Researcher: The target is the DNA-directed RNA polymerase sigma-70 factor from Streptomycetaceae, possibly just one domain of it.

Target sequence: MRFRRSGPGNGFTEFVAQRSGALFRTAYALTGDVHVAEDLVQETLERACRHWRKVAVADSPEAYVRKVLVNLANDRWRRLSRRGERPGLSGVPETADPRDRFGQVDLRAELIEALLGLPMGMRSVVVLYYLHDLDARQVADVLDISSSAVRSQLARGLAKLRDSVSGAQAPHPPSAAFGGTK

Starting minibinder: MSEARRRTLEEAERARELVERYPEFKYYYDYIYSRLKRLDEGGTDEEYERVAGHLASLKRMIRYYRREERQ

The predicted pose of the binder on its target:
Amino acid sequence: MRFRRSGPGNGFTEFVAQRSGALFRTAYALTGDVHVAEDLVQETLERACRHWRKVAVADSPEAYVRKVLVNLANDRWRRLSRRGERPGLSGVPETADPRDRFGQVDLRAELIEALLGLPMGMRSVVVLYYLHDLDARQVADVLDISSSAVRSQLARGLAKLRDSVSGAQAPHPPSAAFGGTK
Amino acid sequence: MSEARRRTLEEAERARELVERYPEFKYYYDYIYSRLKRLDEGGTDEEYERVAGHLASLKRMIRYYRREERQ
């Protein structure tokens, strides 16, 4: 569904209604903390609102917003690392979140805990590829790294996840990493 | 009633008044307000302050929206 180029309120609020659930799932997969994820989504949406005229006419408003979210999550992670703090699971997402009415993805605690065991760069690649069904070029664009680096980090990240999660629950290797166009 | 709860309820009322003038933001206000209702009188100060922060962000979004309309 394309977002309209009317004033920031109309197109922006429709974007929020349709996309905030996916943003929350991404933020939660990156941070493991429900409250941190809510704060990151809120700040992401505020920045998108501030720049909505440019975002609304871009080829992909979703890509812009994902980039903002991932950058904010990375900045937070860097601050935690400098303080010697470790991320861990906090809170349990409510399945009845009004912002996530139609975009449910399995966010079992075992998967999120395994993701938190990954280095942040590798975690970002896996989360974007797996949860957003992006190919390697799209992930590379969001993260400002090469497609080659995306494929390398994805392969390593999935291997670590398979070691951390039982085989019945492990994510399938993505076809783009092994059989897709690049 | 805690001071954090009182301040947050006041912020919610002010945000509600703004949203009446900018109904484009009603969905987002209703989401934030539903979290405040779930806290009822049993929330911690940190939980109320987090909601107040989200209400402040909503007010900033409406301010950005108003500026775009004038330009």

Modeller: All structures and binding changes here are computed, and none is confirmed by measurement.

Researcher: What does R35Q do in the binder's second helix?

Modeller: Predicted affinity is about the same, so the starting design remains the running best. Glutamine still touches target E38 but loses the salt bridge. Binder R38 now pairs with that glutamate, which may compensate.

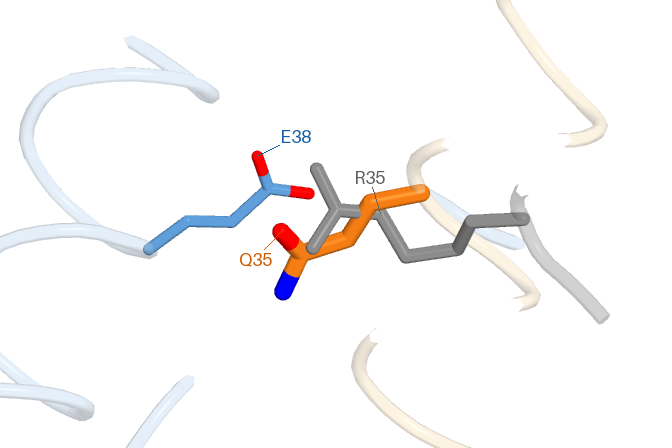
R35Q beside target E38, with the old side chain gray, the new one orange and target residues blue. The close-ups each come from a single predicted structure, whose polar contacts are dashed; some don't hold up in repeat predictions, and the text doesn't count them.

Researcher: How about Y28Q/E69L, in the second and third helices?

Modeller: Predicted affinity is much higher, and this becomes the running best. The binder shifts: Y28 lay against target Q42 and L45, hydrogen bonding to Q42, whereas Q28 meets target V16. E69 had no stable contact, but leucine rests against target G9 and W52. Binder E24, H54 and Y64 also gain packing. Covering nonpolar surface with leucine plausibly helps, though neither mutation can be credited alone.

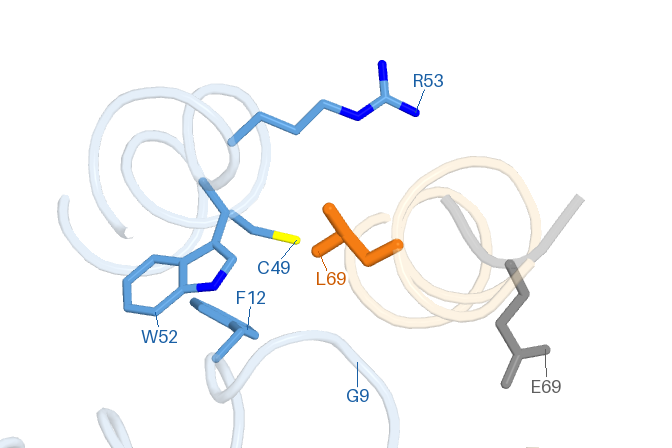
E69L near target G9, F12, C49, W52 and R53, with the old binder laid onto the new pose.

Researcher: And Q28I on that design?

Modeller: It gives lower predicted affinity, so Q28 stays. Both side chains touch target V16, but farther away binder Y64 loses a hydrogen bond to the backbone of target R50, and binder L69 leaves target W52. The branched isoleucine may alter how the binder sits.

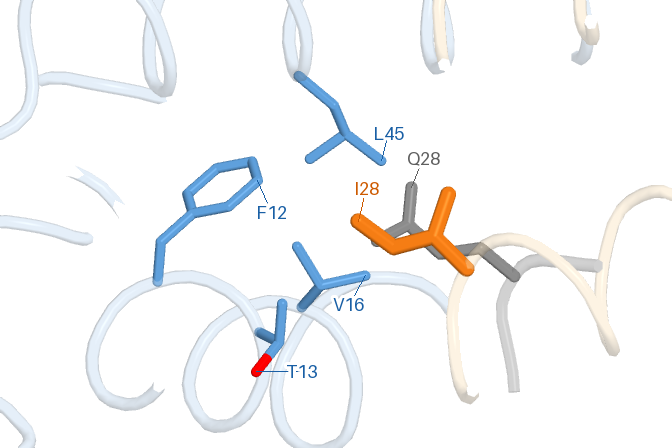
Q28I among target F12, T13, V16 and L45.

Researcher: What about E24F/L58I, one mutation in each of those helices?

Modeller: The pair is dropped, with far lower predicted affinity. E24 lay against target T13; phenylalanine makes a backbone hydrogen bond there and reaches target G9 and N10. Binder position 58 only grazes target Q42 either way. Binder F25, M61 and L69 lose contact with target T13, L45 and W52 respectively, so either mutation may disturb the wider fit.

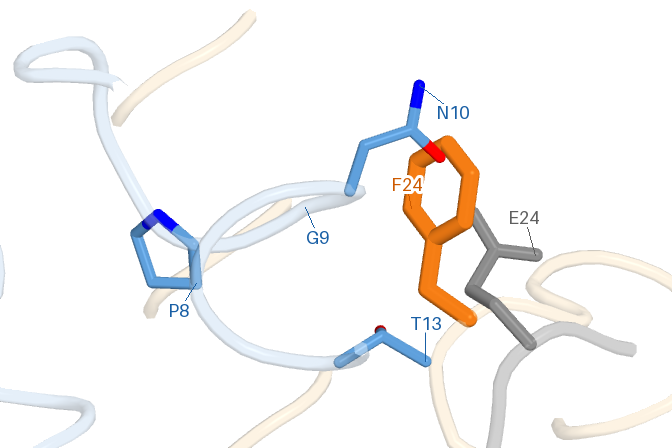
E24F near target P8, G9, N10 and T13.

Researcher: What happens with R60H in the third helix?

Modeller: Predicted affinity is much lower, and R60 stays. The arginine forms a salt bridge with target E46, while the variant cannot be placed reliably on the target. Histidine is shorter and mostly uncharged, so it probably cannot sustain that pairing.

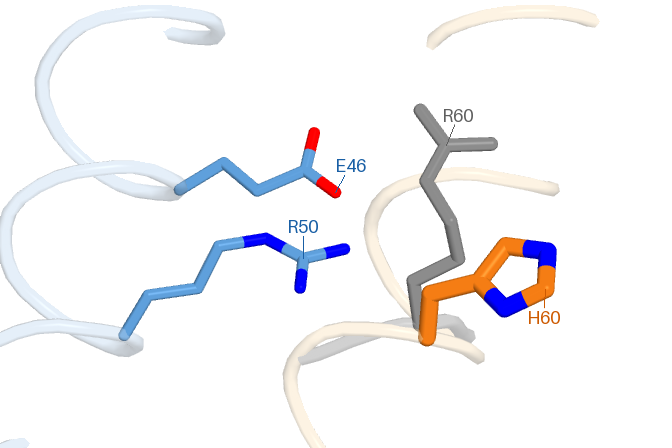
R60H near target E46 and R50, with the variant laid onto the earlier design's pose.

Researcher: And the neighbouring mutations R60S/M61A?

Modeller: These also give much lower predicted affinity and are discarded. The model finds no dependable binding arrangement. In the running best, R60 pairs with target E46 and M61 nestles among target F12, L45, E46 and C49. Small side chains would presumably give up both the charge pairing and the hydrophobic filling, though their shares cannot be separated.

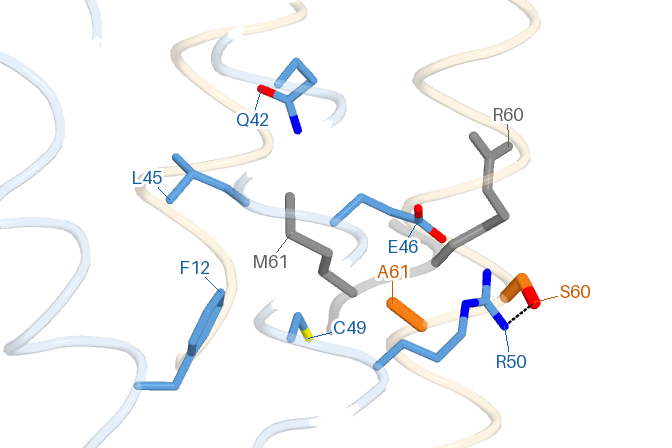
R60S/M61A near target F12, Q42, L45, E46, C49 and R50.

Researcher: What does E68Q do, near the end of the third helix?

Modeller: Predicted affinity is higher, and it joins the running best. E68 had a salt bridge and a backbone hydrogen bond with target R53. Glutamine still lies against R53 and hydrogen bonds to target N10 and the backbone of target C49 and R50. Its amide can donate hydrogen bonds, unlike a charged glutamate, which may explain the gain. That comes despite binder Y64 losing its bond to target R50's backbone and binder L69 leaving target W52.

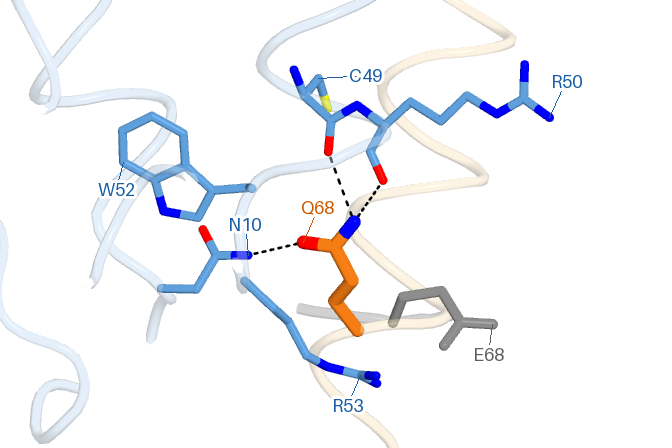
E68Q among target N10, C49, R50, W52 and R53.

Researcher: How does Q71K fare at the binder's tail?

Modeller: There is no real change in predicted affinity, and it is not kept. Q71 hydrogen bonds to target R53, whereas lysine finds no lasting partner. That terminal bond seems to contribute little.

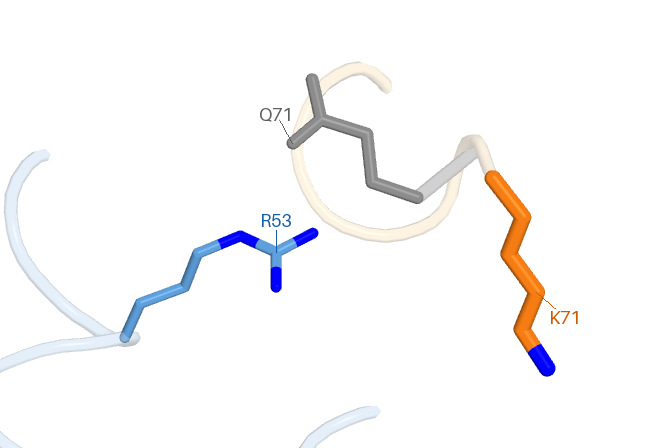
Q71K beside target R53.

Researcher: What about F25R/R35F in the second helix?

Modeller: Predicted affinity is far lower, so both are left out. F25 had rested against target F12 and T13, and R35 had paired with target E38; the variant's position is uncertain. Putting a charge by an aromatic ring and a ring by an acid plausibly mismatches both sites. The earlier tolerance of R35Q suggests the lost salt bridge is not the whole explanation.

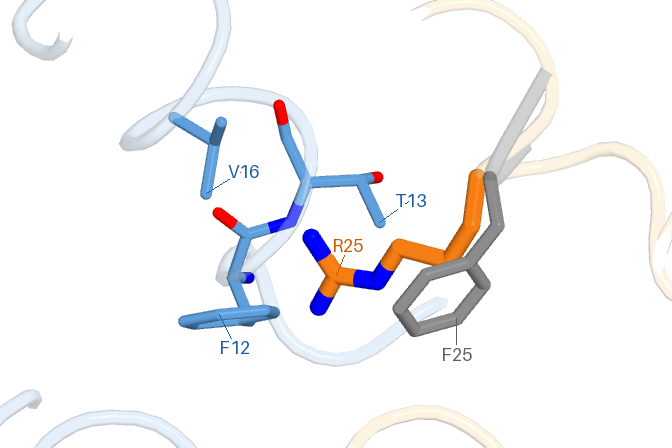
F25R near target F12, T13 and V16, with the variant laid onto the earlier design's pose.

Researcher: And R63K/Q71E, in the third helix and tail?

Modeller: Predicted affinity is essentially level, leaving the running best in place. Neither residue at binder position 63 holds a contact. E71 turns the hydrogen bond with target R53 into a salt bridge, while binder Y27 loses touch with target V16.

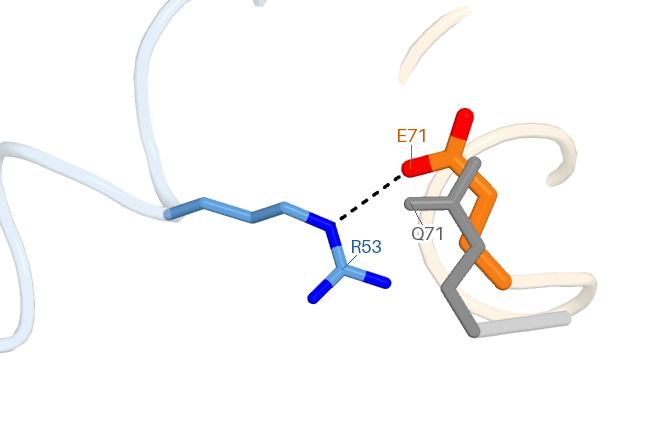
Q71E next to target R53.

Researcher: What comes of R35H/R50Y, in the second and third helices?

Modeller: Much lower predicted affinity, so the arginines stay. Binder R35 had a salt bridge with target E38, and binder R50 had one with target D39 while touching target H35. The variant has no trustworthy placement. Rigid, largely neutral rings may suit this acidic patch poorly, but either mutation could be responsible.

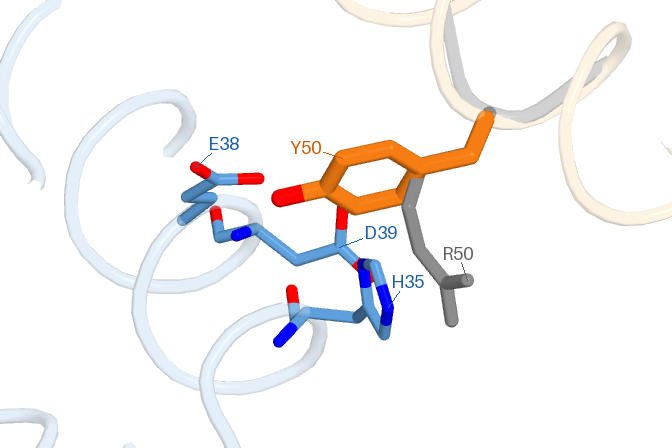
R50Y near target H35, E38 and D39, with the variant laid onto the earlier design's pose.

Researcher: How about F25L/R60L, across the same helices?

Modeller: This design has far lower predicted affinity and is set aside. Again the model cannot settle where it sits. Leucine offers less surface than F25 did to target F12 and T13, and cannot replace R60's salt bridge with target E46. That fits the result for R60H, but leaves the effect of F25L unknown.

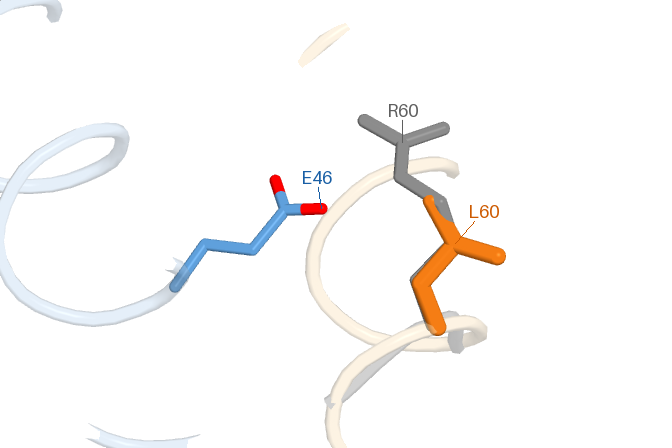
R60L near target E46, with the variant laid onto the earlier design's pose.

Researcher: What does the binder mutation R50Q do?

Modeller: Predicted affinity holds about steady, and the running best is unchanged. Glutamine replaces the salt bridge to target D39 with hydrogen bonds to D39 and target H35, including H35's backbone. Binder E47 also comes against target H35. A flexible polar side chain appears sufficient here, even without charge.

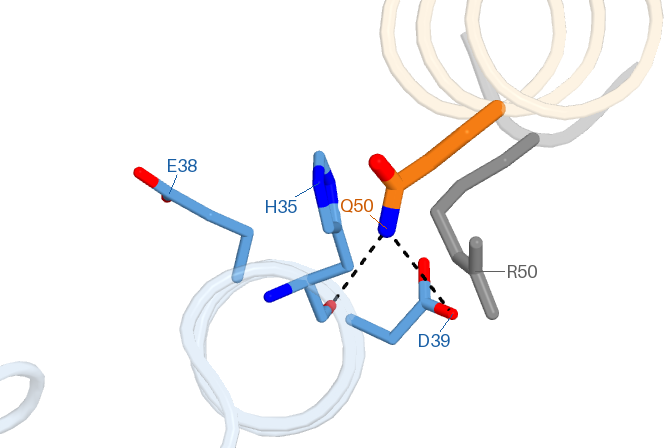
R50Q beside target H35, E38 and D39.

Researcher: And E24M/R67K, in the second and third helices?

Modeller: With these, predicted affinity is lower, and neither is kept. Methionine preserves E24's contact with target T13 and adds a backbone hydrogen bond, while binder Y64 gains contact with target E46. Binder position 67 has no steady partner before or after. These contacts do not explain the decline.

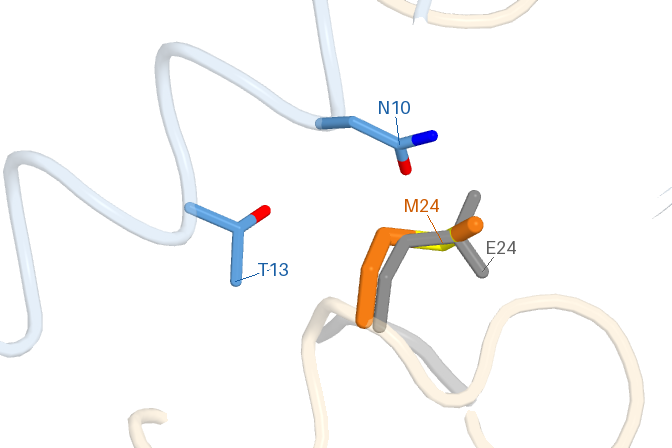
E24M near target N10 and T13.

Researcher: What about Q71E by itself?

Modeller: Predicted affinity is much the same, so Q71 stays. Glutamate lies against target R53 and forms a salt bridge in place of the hydrogen bond. Neutral, positive and negative residues all fare alike here, perhaps because the chain end is mobile and exposed to water.

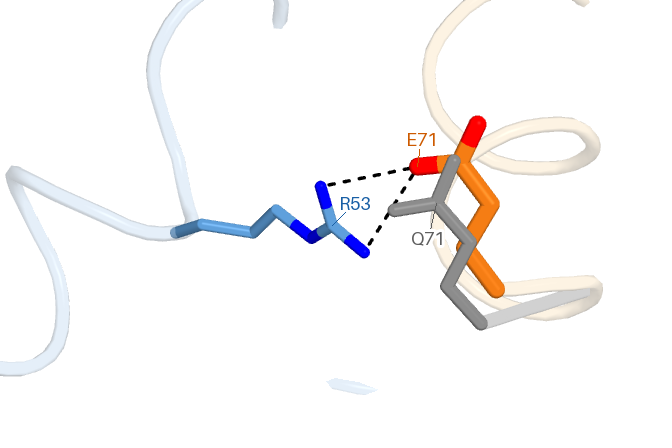
Q71E alongside target R53.

Researcher: How does H54T/Y65H fare in the third helix?

Modeller: Its predicted affinity is far lower, and it is not carried forward. H54 spanned target E38, D39 and Q42; threonine keeps the hydrogen bond to D39 and contact with Q42, but covers less. Y65 rested against target N10, whereas histidine only skims target G9, N10 and C49. Binder Y64 gains contact with target E46, yet the smaller side chains may leave the interface underfilled. Their effects are not separable.

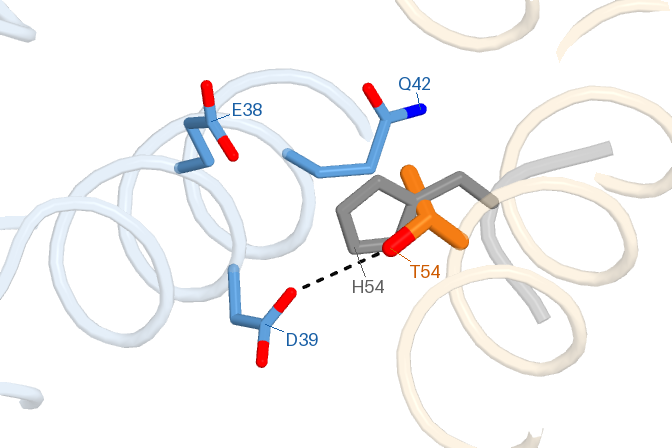
H54T near target E38, D39 and Q42.

Researcher: And S34R in the second helix?

Modeller: It leaves predicted affinity about unchanged and is not adopted. Serine only brushes target R99, and arginine makes no stable contact, so this position seems peripheral.

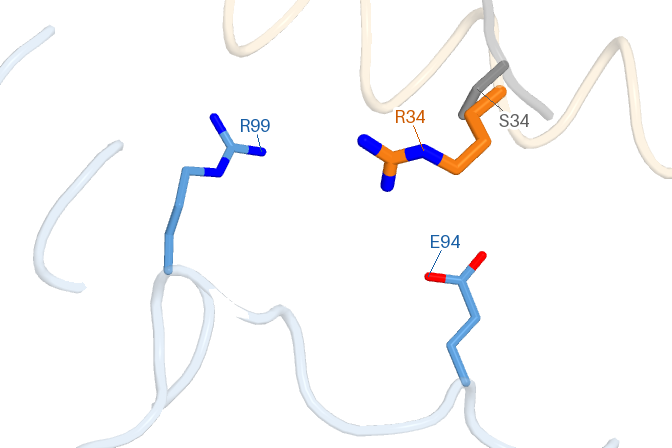
S34R near target E94 and R99.

Researcher: Which design is best overall?

Modeller: The one carrying Y28Q/E68Q/E69L, with much higher predicted affinity than the start and a confidently modelled interface.

Final sequence: MSEARRRTLEEAERARELVERYPEFKYQYDYIYSRLKRLDEGGTDEEYERVAGHLASLKRMIRYYRRQLRQ

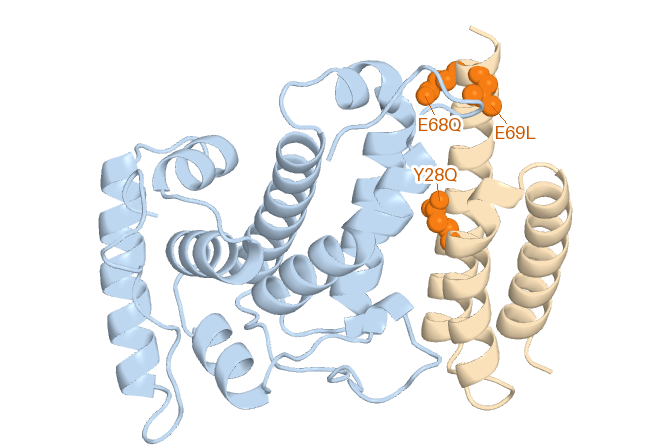
The whole final complex, with the target pale blue, the binder pale orange and side chains that differ from the start as orange spheres.

Researcher: What does this target want from a binder?

Modeller: The predictions favor hydrophobic cover around target F12, supplied by binder F25 and M61, with binder Y27 and Q28 against target V16. At binder position 28, glutamine is preferred to isoleucine.

Along the target's acidic stretch, they favor polar partners: binder R60 and S57 at target E46, and binder H54 across target E38, D39 and Q42. Binder positions 35 and 50 each accept arginine or glutamine when changed singly. Near the binder's end, Q68 supplies an amide for target N10 and the backbone of target C49 and R50, supported by binder Y64, Y65 and L69.

The clearest thing to avoid is replacing binder R60. Shrinking binder H54, M61 or Y65, replacing F25, putting rings at 35 or 50, and making 24 hydrophobic also look unfavorable, though that evidence comes only from paired mutations. Charge changes at binder positions 34 and 71 bring no clear predicted gain.